Mutating a nanobody against a metal-binding protein

A histidine sits in a loop of our target, a metal-binding protein, offering a ring that can both pack against side chains and form hydrogen bonds. Our binder, a 124-residue nanobody, is modelled against this loop and a nearby helix. Nothing here is measured in a laboratory: the structures are predicted, and each effect is judged from the computed interface.

Target sequence: MKKEELIHLHMLLAQLKRYCEENDLNCDFSKYNEMDISPFQVHRSKEDHKQAIFLLVAELSSLATK

Starting binder: QVQLVESGGGLVQPGGSLRLSCAASGFTFSDYIMNWVRQPPGKGLEWVSGILSLSGLQTYADSVEGRFTIIRDNDKKMVYLQMTSLKTEDTAVYYCAREADDDEPVPYPGVVVEGQGTQVTVSS

The two are predicted to dock like this:
């Protein structure tokens, strides 16, 4: 997957994170927040964006079990 | 063979404007995310702005958002940084940089710096 494609995926997941937080859906993004990364930091490595995506997916998918 | 040549720096007063240019050669320019980074006096490299190749999405560090605009011209293989409302803390050498290839080792901040840079000095 190209880095530009990962950045766009990261952006989508960050919007879902924001929705979760704004609606108090019992979200815990502390592991993602510790990375101090945003999708707009396009200089960050491809591997950092992959890890950020993984952490977002892991938390968002745990909400689906509710 | 990769060359990035920065120009357009200078001395300006706070609140002033400058437009930096970057001429690229030696790689398929339209395939790469392009960035501006800067090195303030006595400090390390700091990422300023990036622009995606396909979507053209423009991104900025918080410290420059709303004041700087990154522009690319794939036909001319040029990147520009339009700077306005300049502050003394914007004083730095500015470098144009491309994204690293997958197998390329990169130092912080994660981009490939090739040029000599262009000095921007903001002083009253």
């Amino acid at each position: 997957m190209k880095k530009e494609e990962l950045i766009h995926l990261h952006m989508l997941l960050a919007q879902l994170k924001r929705y979760c937080e704004e609606n108090d859906l019992n979200c815990d993004f502390s592991k993602y927040n510790e990375m101090d990364i945003s999708p707009f930091q396009v200089h960050r490595s491809k591997e950092d964006h992959k890890q950020a995506i993984f952490l977002l997916v892991a938390e968002l998918s745990s909400l689906a079990t509710k | 063979q990769v060359q990035l040549v920065e120009s357009g720096g200078g001395l300006v007063q706070p609140g002033g404007s400058l437009r930096l240019s970057c001429a690229a050669s030696g790689f398929t320019f339209s395939d790469y995310i392009m960035n501006w980074v800067r090195q303030p006096p006595g400090k390390g490299l700091e990422w300023v702005s990036g622009i995606l190749s396909l979507s053209g999405l423009q991104t900025y560090a918080d410290s420059v958002e709303g004041r700087f605009t990154i522009i690319r011209d794939n036909d001319k293989k040029m990147v520009y940084l339009q700077m306005t409302s300049l502050k003394t803390e914007d004083t730095a050498v500015y470098y144009c940089a491309r994204e690293a290839d997958d197998d390329e080792p990169v130092p912080y901040p994660g981009v490939v710096v090739e040029g000599q840079g262009t000095q921007v000095t903001v002083s009253s």

Numbering runs sequentially along each chain, without an antibody scheme. At the outset, binder W47 and V111 lie against that histidine, target H43, while binder I33, L52 and T59 gather around target V42. On the helix, target E4 forms hydrogen bonds with the backbone of binder residues 53 to 55. Each variant mutates the best design so far, and only improvements are carried forward.

1. Q: Binder L57 rests on target M11, binder D102 forms a salt bridge with target K46, and binder P109 grazes target H43 and R44. Would the L57E, D102W, P109A variant bind better or worse than the start? A: Worse, by prediction. No reliable placement emerges, so we cannot read new contacts. Putting a charge beside methionine and removing a salt bridge are both plausible costs.

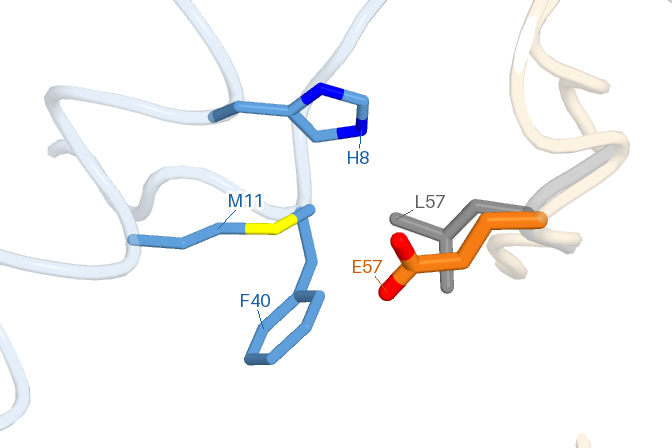
L57E beside target H8, M11 and F40, with the old side chain gray, the new one orange and target residues blue. Only one of the repeated predictions is pictured each time, with dashes for its possible hydrogen bonds; only those that persist from model to model count as bonds in the text.

2. Q: Binder L52 nestles among target E4, H8 and V42, while binder P109 skims the target loop. What is the expected effect of L52Y with P109S? A: Binding is expected to diminish greatly, and the binder's position becomes uncertain. Tyrosine may be too large for the space between helix and loop, though the serine could contribute.

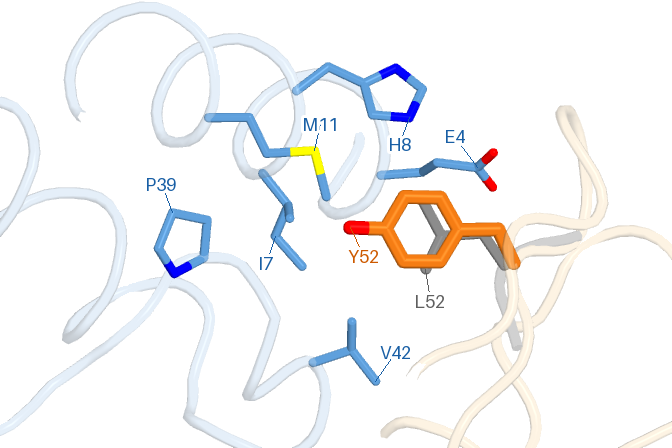
L52Y among target E4, I7, H8, M11 and V42.

3. Q: Binder G50 just reaches target V42, and binder L54 meets target E4 through packing and a backbone hydrogen bond. Were the binder to carry G50M and L54Y, how would it fare? A: Likely far worse than the start. The modelled complex is too uncertain to interpret. Both mutations add bulk, so crowding is a reasonable guess.

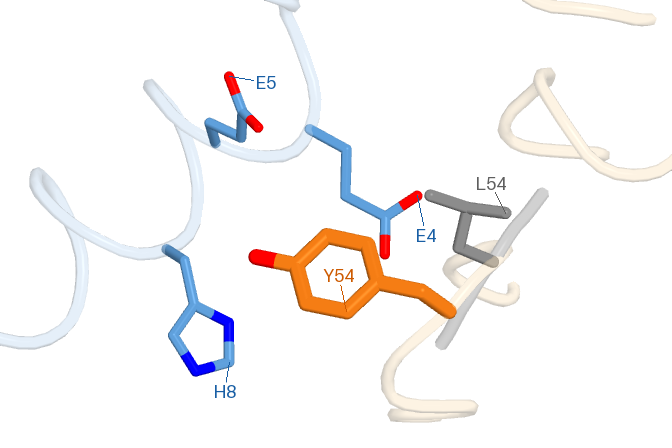
L54Y beside target E4, E5 and H8.

4. Q: Binder T59 touches target F40 and V42 and hydrogen-bonds to the F40 backbone. Would T59I tighten or loosen the grip? A: Loosen it, the prediction says. Isoleucine keeps the packing but lacks the hydrogen bond, and binder I33 loses contact with target V42. Threonine's hydroxyl appears useful even among these nonpolar neighbours.

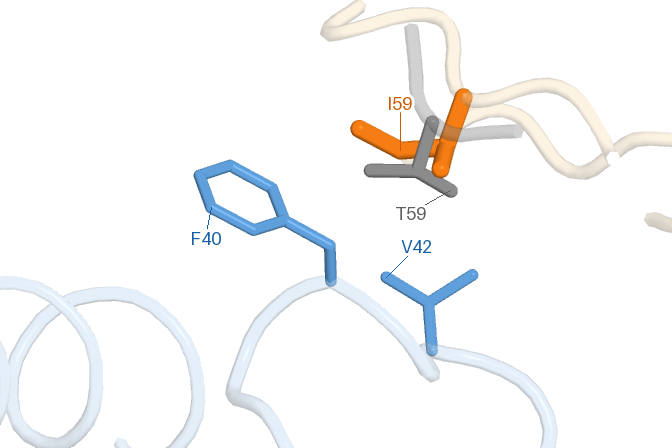
T59I beside target F40 and V42.

5. Q: Binder L54 lies against target E4, binder P109 brushes target H43 and R44, and binder V111 leans on that same histidine. What is the binding outcome of L54K, P109E and V111L? A: A predicted improvement, making this the best design so far. Binder K54 and L111 preserve the old contacts. Binder E109 now lies against target H43 and forms a salt bridge with target R44, despite the nearby negative charge of target D48. That pairing could explain the gain, but all three mutations arrive together.

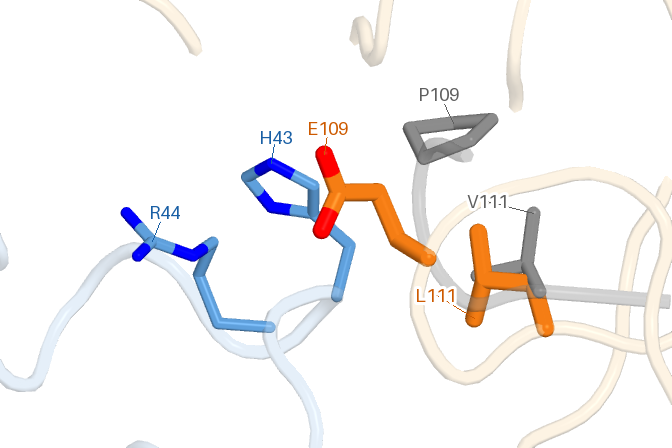
P109E and V111L beside target H43 and R44.

6. Q: Binder G50 and L52 border target V42, L52 also meets the helix, and binder S53 hydrogen-bonds to target E4 through backbone and side chain. Would the G50Y, L52Y, S53N variant bind the target better or worse than the best design so far? A: Far worse, as computed. No trustworthy arrangement is found. Two new aromatic rings may overfill the space around target V42.

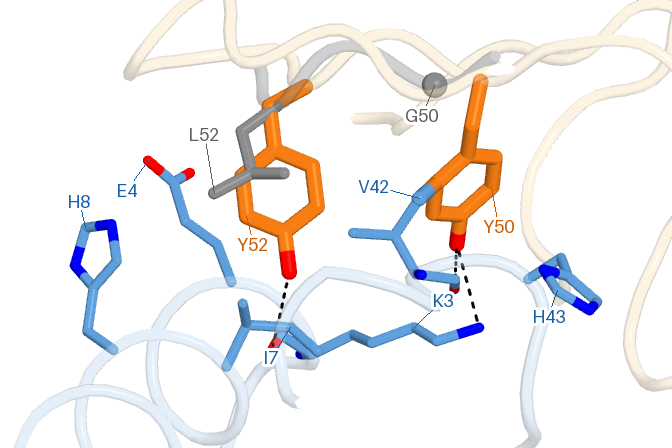
G50Y and L52Y near target E4, I7, H8, V42 and H43.

7. Q: Binder G50 has no side chain and only marginal contact with target V42. What effect should we expect from G50E alone? A: Binding is expected to fall sharply. The binder has no dependable placement, but here a single mutation is responsible. Glutamate probably brings both bulk and charge into a confined spot.

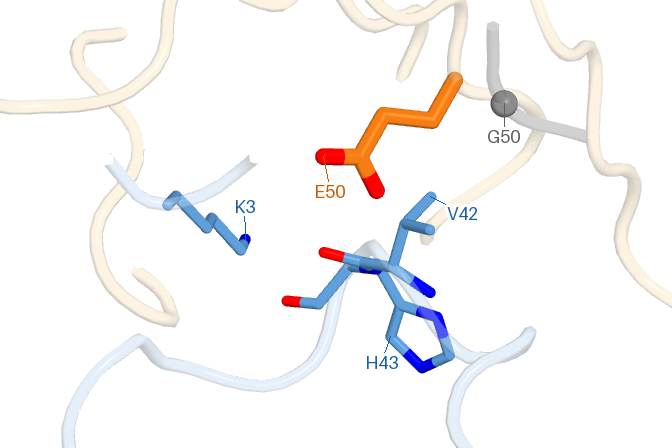
G50E near target K3, V42 and H43.

8. Q: Binder S53 holds target E4 with both its hydroxyl and its backbone. How would a binder carrying S53Y fare? A: Likely on par with the best design so far, so serine stays. Tyrosine retains the backbone bond and trades the side-chain bond for packing on target E4, while binder K54 stops packing there. The backbone may matter more than the side chain at this position.

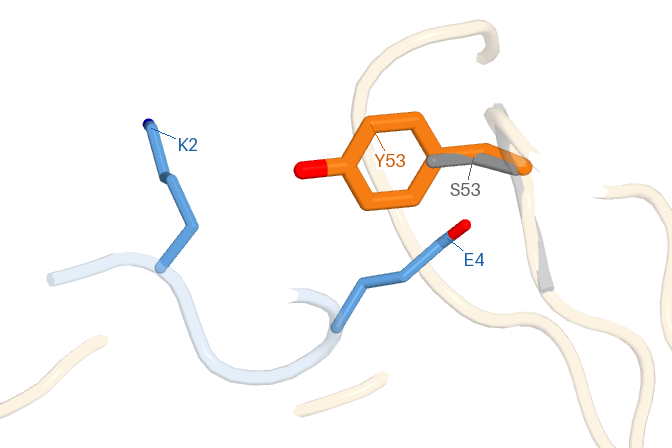
S53Y beside target K2 and E4.

9. Q: Binder L57 now touches target M11 and F40, binder V106 has no lasting target contact, and binder E109 engages target H43 and R44. Would L57K, V106T and E109D tighten or loosen the grip? A: The predicted grip loosens. Binder K57 keeps the packing, and T106 stays out of contact. Binder D109 touches both loop residues and hydrogen-bonds to target H43, but the salt bridge disappears. Aspartate may be too short for it, although the new lysine could also cost something.

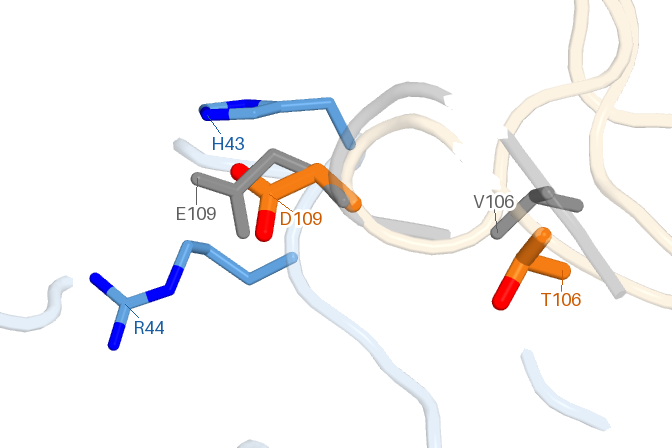
E109D and V106T, shown with target H43 and R44.

10. Q: Binder I33 spans target K3, E4 and V42, and binder T59 bonds to the backbone of target F40. What comes of I33V with T59V? A: A reduction in predicted binding. Binder V33 reaches only target V42, and binder V59 packs without the hydrogen bond. Either loss could matter, and the second echoes T59I.

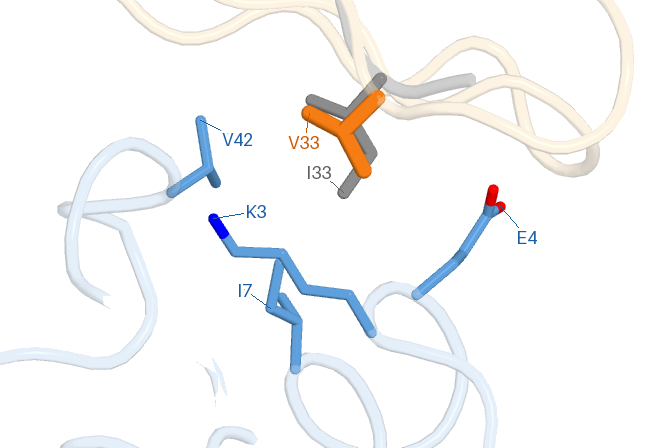
I33V among target K3, E4, I7 and V42.

11. Q: Binder G50 skirts target V42, while binder L52 contacts target E4, H8 and V42. Would the G50D, L52I variant bind better or worse? A: Much worse, by prediction, with no credible bound arrangement. Aspartate may repeat the difficulty of G50E, which leaves the effect of isoleucine's different branching unknown.

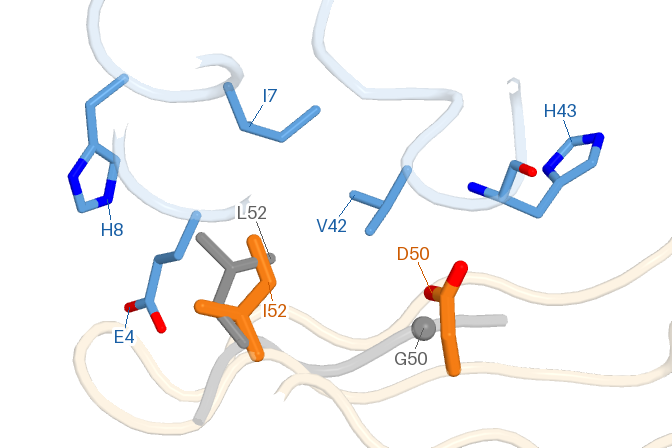
G50D and L52I near target E4, I7, H8, V42 and H43.

12. Q: Suppose binder G50, at the edge of target V42, becomes an uncharged aromatic residue. What is the expected effect of G50W? A: Binding is expected to diminish greatly, and the contacts cannot be read reliably. Since tryptophan and glutamate each do badly alone, lack of room is a likelier common cause than charge.

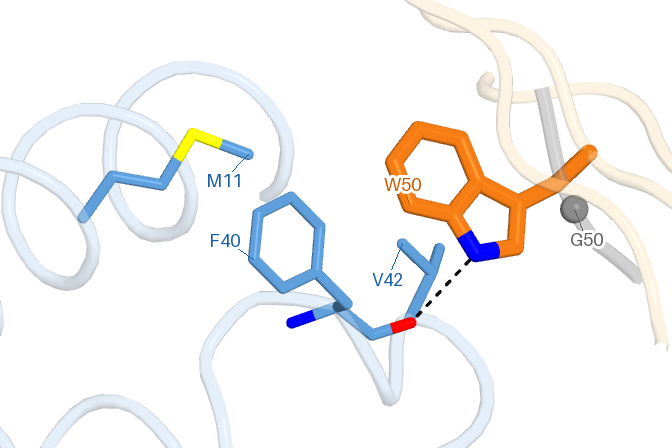
G50W near target M11, F40 and V42.

13. Q: Binder N35 lightly brushes target V42 and H43, and binder T59 holds the backbone of target F40. Were the binder to carry N35R and T59D, how would it fare? A: Likely far worse. Both new residues hydrogen-bond to the target loop, and binder E99 gains a salt bridge with target K3. Yet binder R35 sits near that same positive lysine, the bond to target F40 goes, and binder I33, L57 and E109 lose their packing on target V42, M11 and H43, respectively. The new polar contacts apparently cannot repay the repulsion and disturbed fit.

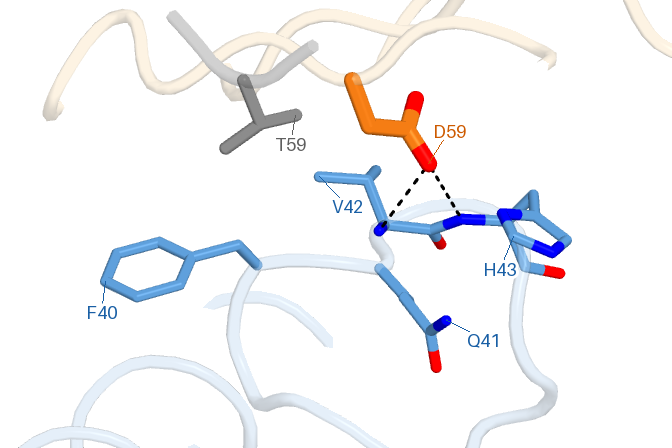
T59D beside target F40, Q41, V42 and H43.

14. Q: Binder V106 makes no persistent target contact, while binder L111 rests on target H43. Would V106T with L111I tighten or loosen the grip? A: Tighten it, in the prediction, and this becomes the best design so far. Binder T106 remains out of contact and I111 still meets the histidine, so the contacts do not explain the gain or tell us which mutation supplies it.

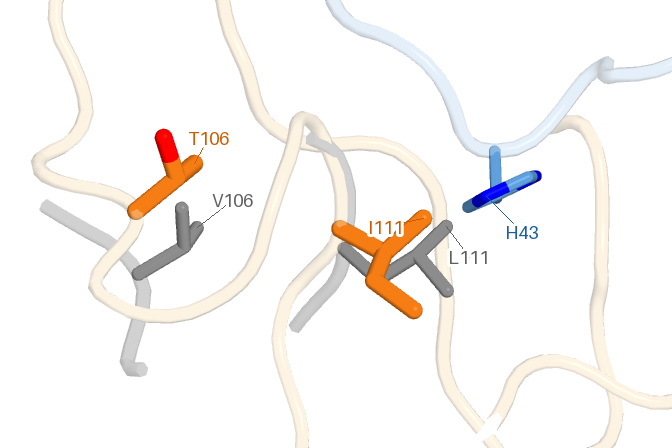
L111I and V106T, shown with target H43.

15. Q: Binder D102 pairs with target K46, and binder G110 shares a backbone-to-backbone hydrogen bond with target H43. What is the binding outcome of D102W with G110L? A: A large predicted reduction. Binder W102 scarcely reaches the lysine, L110 has no stable contact, and E109 stops packing on target H43. Binder L52 gains contact with target H8, but that seems small compensation for losing the salt bridge and backbone bond.

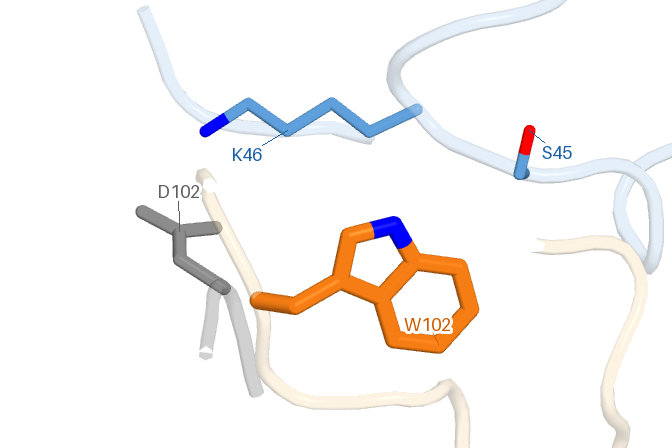
D102W near target S45 and K46.

16. Q: Binder K54 contacts target E4, binder E109 pairs with target R44, and both E109 and I111 of the binder touch target H43. Would the K54L, E109P, I111V variant, which restores the starting residues there, bind better or worse? A: Worse, as computed. Binder L54 and V111 keep their positions' contacts, while binder L52 exchanges target I7 for H8. Binder P109 only grazes the histidine and offers no salt bridge, which again suggests a role for glutamate.

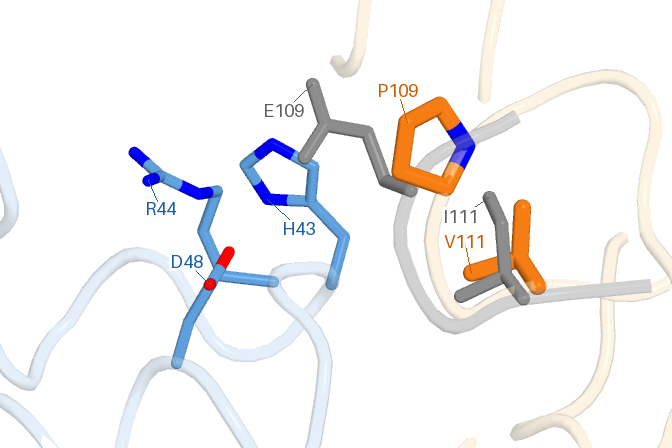
E109P and I111V near target H43, R44 and D48.

17. Q: Take the same binder residues, K54 on target E4 and E109 and I111 on the target loop. What do we expect from K54G, E109P and I111V? A: Binding is expected to diminish. Binder G54 keeps the backbone bond but loses the packing, V111 still meets target H43, and P109 hardly does. The missing salt bridge, shared with the previous variant, is a plausible cause.

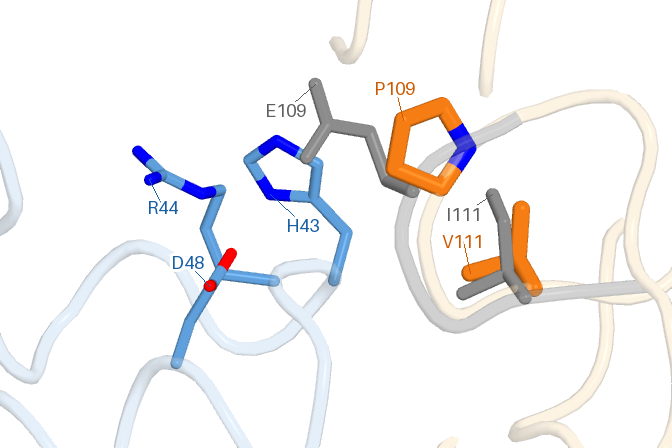
E109P and I111V in this variant, with target H43, R44 and D48.

18. Q: Binder P107 lies in the nanobody's long third binding loop, with no sustained target contact. How would a binder carrying P107I fare? A: Likely better, and the mutation is kept. Isoleucine makes no steady contact either, but its neighbour, binder Y108, now settles against target H43. Removing proline's backbone constraint may let the tyrosine move into place.

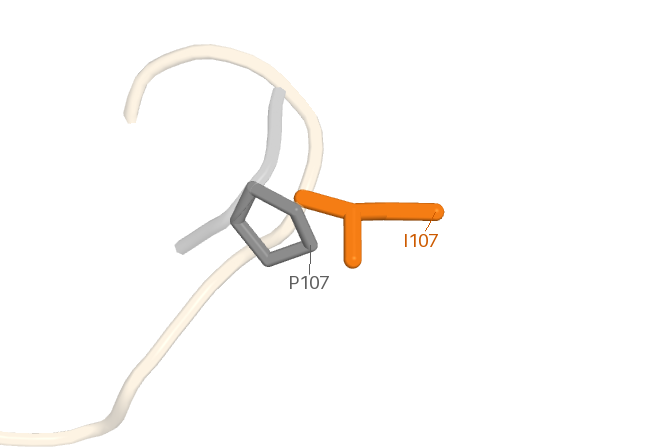
P107I, with no target residue close enough to be drawn.

That variant is the best design overall. It differs from the start by L54K, V106T, P107I, P109E and V111I, its predicted binding is far better, and its interface is modelled with confidence.

Final binder: QVQLVESGGGLVQPGGSLRLSCAASGFTFSDYIMNWVRQPPGKGLEWVSGILSKSGLQTYADSVEGRFTIIRDNDKKMVYLQMTSLKTEDTAVYYCAREADDDEPTIYEGIVVEGQGTQVTVSS

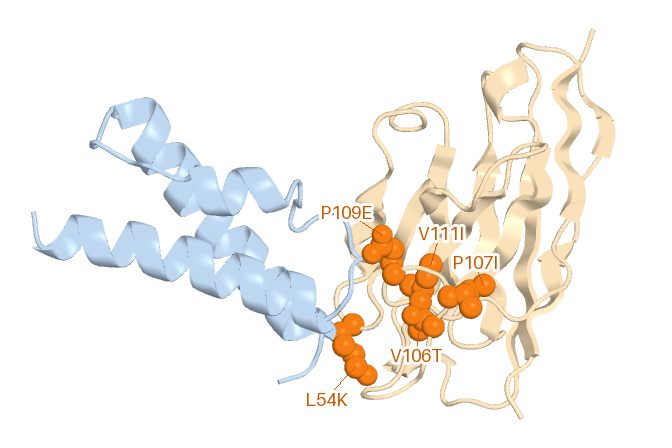
The whole final complex, with the target pale blue, the binder pale orange and side chains that differ from the start as orange spheres.

So what does this target want? Around target H43, the predictions favor nonpolar and aromatic packing from binder W47, Y108 and I111, plus the backbone bond from binder G110. Isoleucine is preferred to proline at binder 107, apparently for an indirect reason. The favored designs also answer target R44 and K46 with acidic side chains, binder E109 and D102, although neither position is varied alone.

On the helix, target E4 is held largely by the backbone of binder 53 to 55, with some freedom of side chain at 53, and binder L57 covers target M11. Around target V42, the predictions favor keeping the aliphatic I33 and L52 of the binder, though these too change only alongside other mutations. Single mutations make a firmer case for threonine at binder 59, whose hydroxyl reaches the target backbone, and for glycine at binder 50. The predictions argue against giving up the salt bridges, against placing positive charge beside target K3, and most consistently against adding bulk at binder 50.